# A helical minibinder for Thermorudis KhpA

The site on the RNA-binding protein KhpA from Thermorudis combines two kinds of chemistry: a hydrophobic patch formed by helices, and a polar rim rich in arginine. A binder has to shield the first from water while accommodating the charges of the second.

The target sequence, which may be one domain of the protein: MSGLIRYLASQLVERPDAIQIRSRRRGRAVIIRLSVAPDQLGKVIGREGRIARAMRTLLSIAAIRYGVHASLTIDDQIEPEQQPATEA

The starting minibinder, 66 residues long: SLEEILKNVDPDAFLAGMKDFLREIKEDYEENKGDKKKSKEWDKIAKRVEKAVKELEKMIEEMKNS

Here is the predicted structure of the unmutated complex.
Amino acid sequence: MSGLIRYLASQLVERPDAIQIRSRRRGRAVIIRLSVAPDQLGKVIGREGRIARAMRTLLSIAAIRYGVHASLTIDDQIEPEQQPATEA
Amino acid sequence: SLEEILKNVDPDAFLAGMKDFLREIKEDYEENKGDKKKSKEWDKIAKRVEKAVKELEKMIEEMKNS
Repeated sequence: MSGLIRYLASQLVERPDAIQIRSRRRGRAVIIRLSVAPDQLGKVIGREGRIARAMRTLLSIAAIRYGVHASLTIDDQIEPEQQPATEA
Repeated sequence: SLEEILKNVDPDAFLAGMKDFLREIKEDYEENKGDKKKSKEWDKIAKRVEKAVKELEKMIEEMKNS
């Protein structure tokens, strides 16, 4: 499922390698967090959130075959992979 | 890839969802026609997704003919 979100976001942004996707499963719920650069956020959200809604619809279609309830959170909080001061 | 995604979803539902995704992109394109730079970026996005939708239609048709 995160592969689907990566594919869709890759169509929307100019630097797909800057996209960050994190997922967490809690029982039958899967939470996917998509983070994009701040200047790309509008392309992913769309006017009135309509593009994000379309992505959530596509995610729900895929979730049926996996037997889970999937949710998508979209933000511009791009984080480094390593944060030595915080996690070390 | 589209091929890998398609193996794990209902093909007709996924195609319908991709068409909805393209439609929302095209509506944002229409809203940005007054801004030439933004219109050009949105046009590139719409063309990329439209190509993906056409490829998906072809893949689904081939699955039905197999």

All structures and effects on binding here are computed, so they are plausible estimates and not measurements.

At the start, binder helix 1 lies against target L4 and Y7, helix 2 crosses the patch toward target R47 and R50, and helix 3 runs past target K43, L12 and Q11. Each variant is made from the parent, meaning the best design so far, and compared with it.

## Helix 2 over the hydrophobic patch

Variant F21W, assessed against the target: a predicted gain in affinity. Binder F21 sits on helix 2 among target L8, L12, I51, A54, M55 and L58. Tryptophan keeps these neighbours and also reaches target Q11, so the larger ring probably fills the site more completely. Further along the helix, binder E27 gains a salt bridge to target R47. F21W is carried forward.

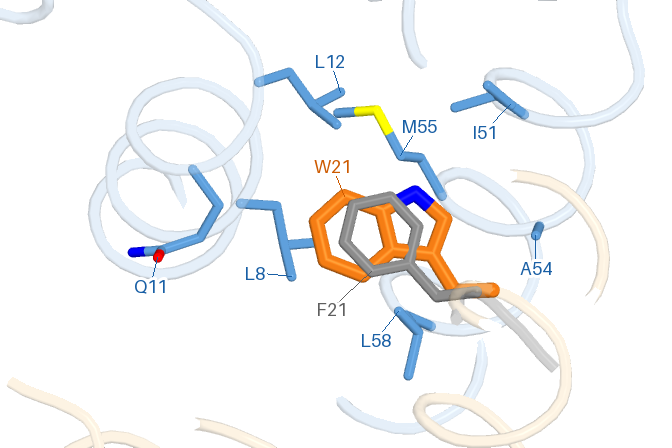
F21W, with the old side chain in gray, the new one in orange, and target L8, Q11, L12, I51, A54, M55 and L58 in blue. Each close-up shows one of several predicted models, with close polar atoms joined by dashes; the description keeps to bonds found in a majority of the models.

Binding-wise, the E24H/E41P/W42F/A52G variant is predicted to be impaired. Binder H24 loses the glutamate's salt bridge to target R53 and its contact with I51, and binder P41 loses the bridge to target K43. The smaller ring at position 42 keeps the same partners. Proline and glycine may also destabilize helix 3, but the individual costs cannot be separated.

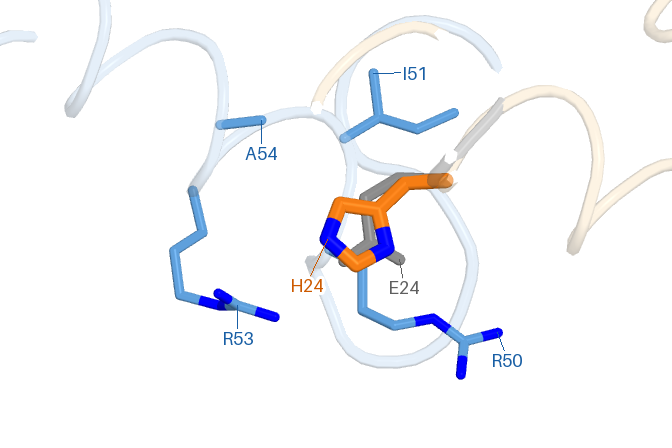
E24H beside target R50, I51, R53 and A54.

V9S/E24A/I25E/A52F is likely a major setback, with no reliable bound arrangement predicted. In the parent, binder V9 rests on target A62, and binder I25 on target L12 and I51. Placing a carboxylate against those last nonpolar residues is a plausible cause, although the polar serine in the loop or the bulky ring at position 52 could contribute.

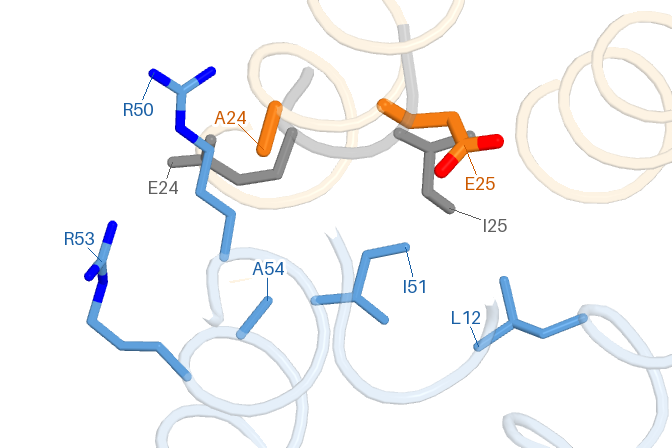
E24A and I25E with target L12, R50, I51, R53 and A54.

Variant I5E/E24P/E41Q/A52F shows a large loss in predicted affinity, and its placement on the target is uncertain. I5E puts a charge where isoleucine covers target L4 and Y7, while E24P and E41Q remove the acids that pair with target R53 and K43. Proline also lacks the amide hydrogen that a helix needs, so it may distort helix 2 close to binder W21.

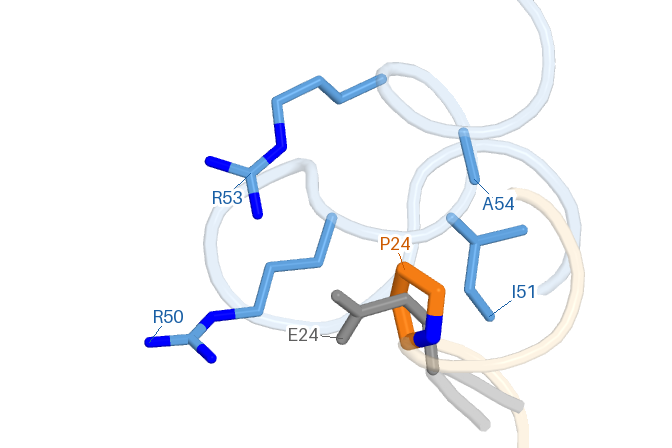
E24P, laid onto the parent's pose, with target R50, I51, R53 and A54.

## Helix 2 near target R47, R50 and I51

In predicted binding, the E27Q variant is essentially unchanged. Binder E27 forms a salt bridge with target R47, whereas the neutral glutamine only grazes target R50. The bridge seems to be worth little, perhaps because water competes well for charges at the rim. The parent keeps E27.

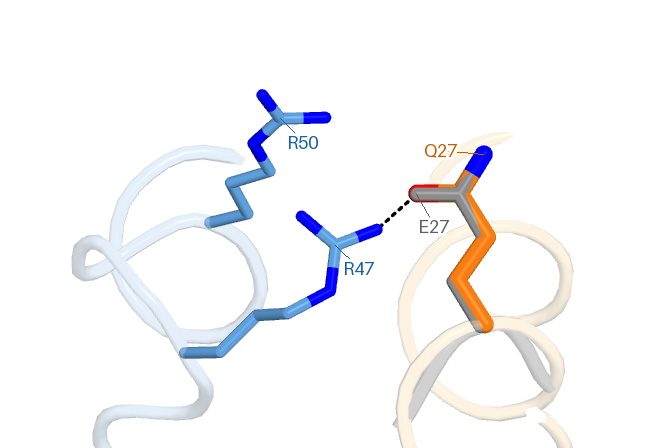
E27Q near target R47 and R50.

R23K/E24A/Y29M/E31D is likely an improvement in modelled binding. Binder A24 gives up the salt bridge to target R53 but still lies against R50 and I51. Binder D31, shorter than the glutamate it replaces, now pairs with target R47 and R50. Binder D28 also gains a bridge to target R50, and binder E27 exchanges its bridge to R47 for contact with R50. Positions 23 and 29 have no lasting target contact before or after. The reorganized charge pairing is an attractive explanation, though no mutation is isolated. All four pass into the new parent.

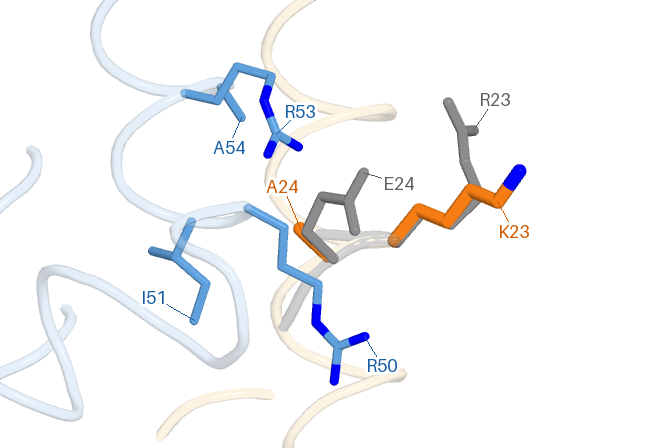
E24A and R23K with target R50, I51, R53 and A54.

Variant I25V, modelled against the target: no real change in affinity. Valine, one carbon smaller, holds on to target I51 but no longer reaches L12, and the backbone hydrogen bond from binder V9 to target R65 also drops out. Target L12 still has binder W21 and I45 against it, which may explain the tolerance. The parent stays as it is.

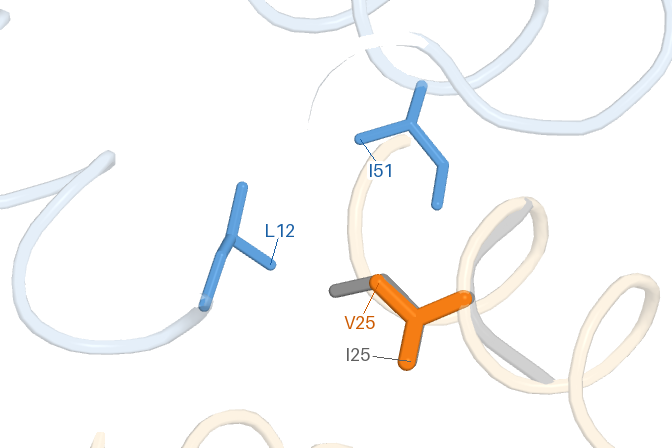
I25V next to target L12 and I51.

## The patch and its flanks

Binding-wise, the R48L variant is expected to be weaker. From helix 3, binder R48 donates a hydrogen bond to the backbone of target Q11. Leucine has no side-chain donor and hardly reaches that residue, so it appears to remove a polar contact without supplying useful packing in return.

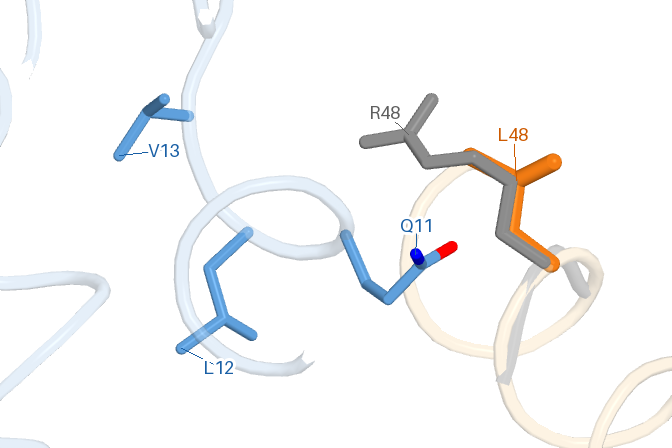
R48L beside target Q11, L12 and V13.

D10E/W21V/D31G/I45Y is likely a severe setback, and the prediction settles on no dependable complex. Valine is far too small to span the patch from target L8 to L58 as binder W21 does. Glycine cannot replace the salt bridges of binder D31, and tyrosine adds bulk where binder I45 meets target L12 and K43. Binder D10 is only marginally in contact to begin with. Loss of the central ring is the leading suspect among several.

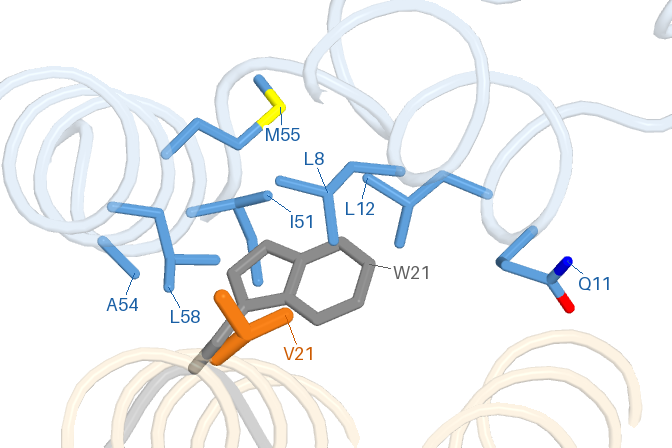
W21V among target L8, Q11, L12, I51, A54, M55 and L58.

Variant A13L leaves the computed affinity about where it was. Near the start of binder helix 2, alanine and leucine both lie against target I61. The larger side chain finds no new steady partner, which suggests that this edge has room for bulk but offers little reward. The mutation is not adopted here.

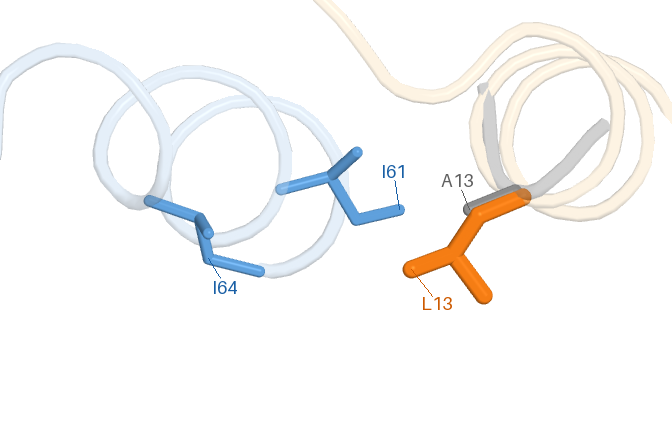
A13L with target I61 and I64.

## Binder positions facing the arginine rim

For binding, the F14V/D28N/D31Y/R48E variant is predicted to be badly impaired. Binder F14 covers target L4 and L58, while valine only skims L58 and I61. Binder N28 preserves the hydrogen bond to the backbone of target R47, but neither it nor Y31 can form the salt bridges of the aspartates. Binder E48 loses the hydrogen bond to target Q11. Other contacts go too, including that of binder M18 with target L8, so the damage is probably spread across both nonpolar and charged regions.

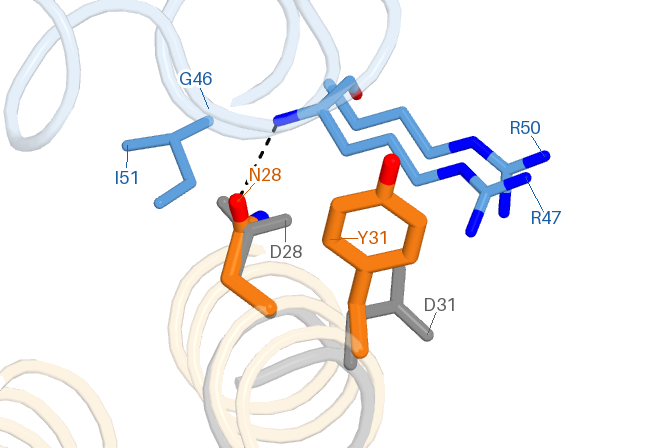
D28N and D31Y with target G46, R47, R50 and I51.

V9A/E27K/D28S/D31E is likely a setback for predicted affinity. Binder S28 loses the aspartate's close fit against target G46 and R47, including the backbone hydrogen bond, and its bridge to R50. Binder K27 brings a positive charge to that same arginine, and binder E31 bridges to target R50 but no longer to R47. In the loop, binder A9 is left with only faint contact to target A62 and R65. A poorer charge match at the rim fits the result, though the loop may share the blame.

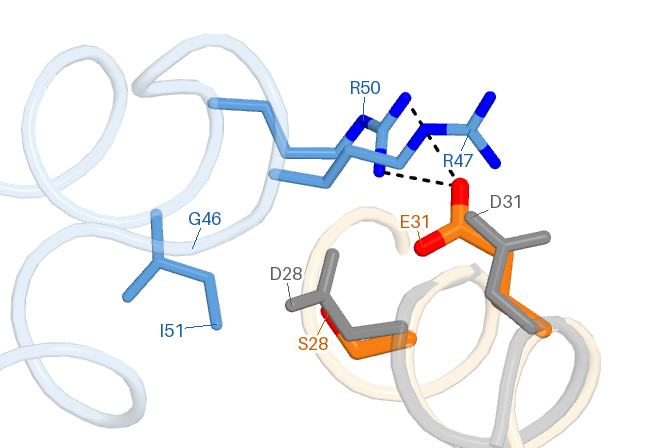
D28S and D31E with target G46, R47, R50 and I51.

Variant A13L/I25V/E27L/A52V, assessed against the target: a computed gain in affinity. On helix 3, binder V52 settles against target Y7 and Q11, where alanine only brushes Y7. Binder L27 gives up a salt bridge to target R50 but still lies along that residue and hydrogen-bonds to it through its own backbone. Arginine's long aliphatic stem can suit such a nonpolar neighbour. Binder L13 and V25 touch target I61 and I51 respectively, while packing is lost between binder N8 and target Y66 and between binder D31 and target R47.

Because A13L and I25V are each neutral alone, E27L and A52V are the likelier sources of the gain, although a joint effect remains possible. This variant becomes the parent, with all four mutations.

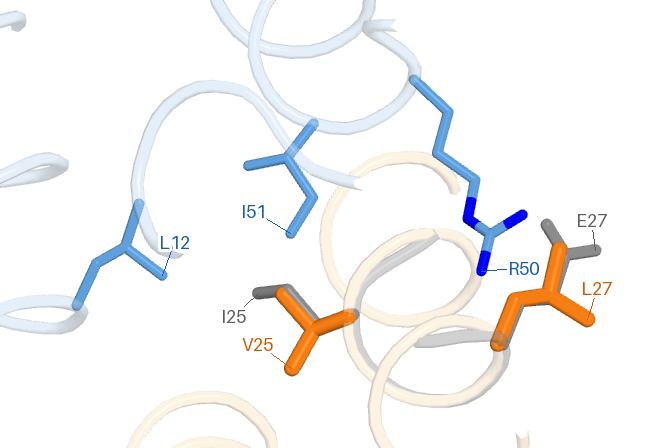
I25V and E27L with target L12, R50 and I51.

## Close packing along helices 2 and 3

Binding-wise, the V49H variant is predicted to be strongly impaired. Binder V49 on helix 3 is only just in reach of target Q11 and L12. Histidine makes fuller contact with both, while binder V52 loses its contact with Q11. The contacts alone hardly explain so large a drop. Possibly the polar ring is costly to bury beside target L12, or it wedges helix 3 away.

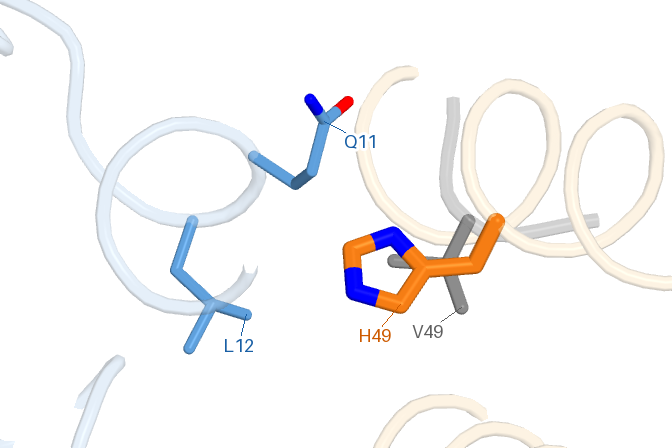
V49H beside target Q11 and L12.

L2K/V9I/W21E/D28E is likely a large setback, with no trustworthy binding mode predicted. W21E replaces the central ring with a charge among the target's leucines and methionine, which is probably the most damaging change. It is not isolated, however: the other mutations alter the binder residues that meet target Y7, A62 and the loop at G46 and R47.

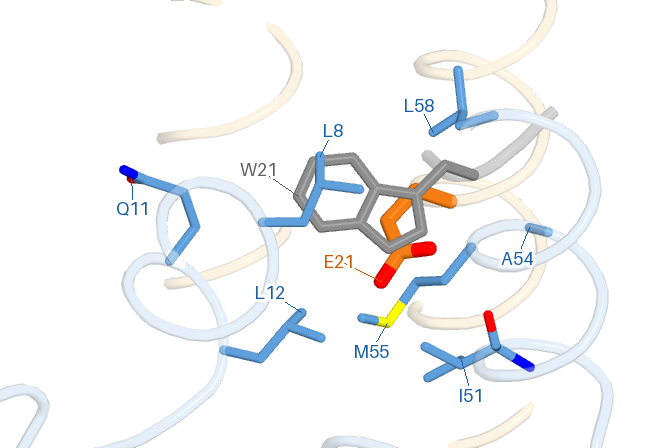
W21E, laid onto the parent's pose, with target L8, Q11, L12, I51, A54, M55 and L58.

Variant K7R/D10S/A24I/V52A shows a steep loss in modelled affinity. Returning binder position 52 to alanine gives up the packing against target Y7 and Q11. Binder I24 touches target R50 and I51 just as alanine does, though its branched side chain may fit less comfortably. Binder positions 7 and 10 have little target contact either way. The result is consistent with a useful role for V52, without establishing it.

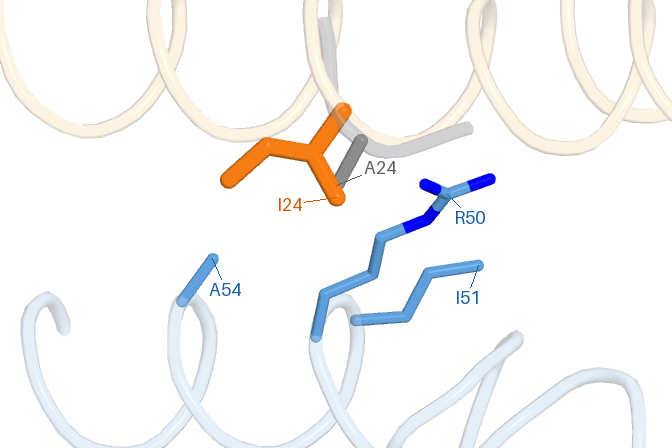
A24I against target R50, I51 and A54.

## Helix 3 away from the contact surface

M59L is likely a wash for predicted binding. Neither methionine nor leucine at this position, late in binder helix 3, makes steady contact with the target. Binder N8 regains its contact with target Y66 to no evident benefit, and the parent keeps M59.

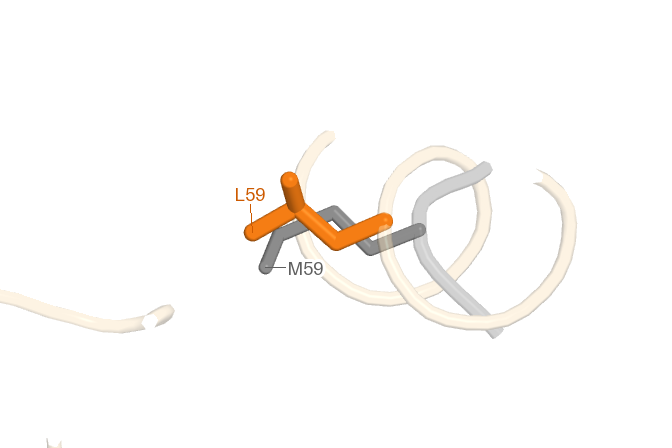
M59L, with no target residue close enough to be drawn.

In computed binding, the D43E variant is about the same as the parent. The mutation lengthens an acidic side chain on helix 3 that engages the target in neither form. Binder N8 and D31 pick up packing against target Y66 and R47 respectively, apparently with little effect, and D43 stays.

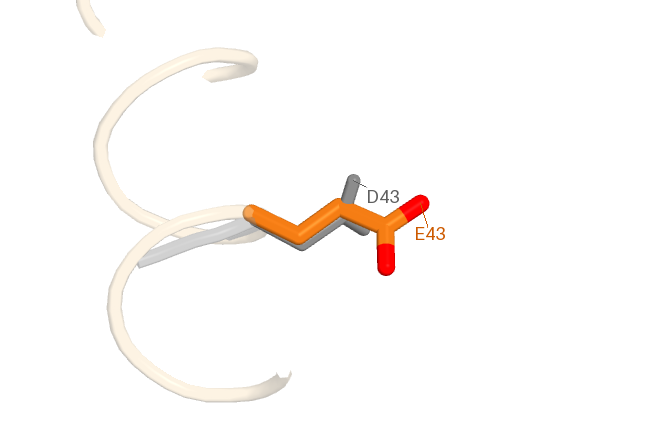
D43E, with no target residue near enough to be shown.

## The interface as a whole

The best design overall is the parent produced by A13L/I25V/E27L/A52V, which also carries F21W, R23K, E24A, Y29M and E31D. It is predicted to bind far better than the starting design, and its interface is modelled with confidence.

Its sequence: SLEEILKNVDPDLFLAGMKDWLKAVKLDMEDNKGDKKKSKEWDKIAKRVEKVVKELEKMIEEMKNS

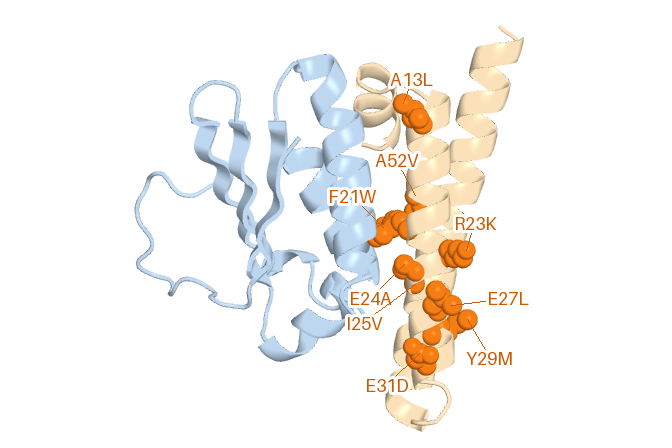
The final complex, with the target in pale blue, the binder in pale orange and the side chains that differ from the start as orange spheres.

The predictions favor a large aromatic residue at binder position 21, where tryptophan is the only mutation to give a gain on its own. Around it, binder I5, F14, M18, V25, W42 and I45 provide nonpolar cover from target L4 across to I51. Position 13 accepts alanine or leucine, and position 25 isoleucine or valine.

At the rim, the favored arrangement has aspartates at binder positions 28 and 31 facing target R47 and R50, with a small alanine at 24, although this evidence comes from combined mutations. Position 27 does not seem to need a charge. On helix 3, the predictions favor arginine at 48 for its hydrogen bond to the backbone of target Q11, a compact valine at 49, and probably valine at 52 against target Y7 and Q11.

The clearest changes to avoid are histidine at binder position 49 and leucine at 48. The combined variants also argue against shrinking the rings at 14 and 21, placing charges on the hydrophobic patch, removing the acids at 28 and 31, and putting proline within the contacting helices.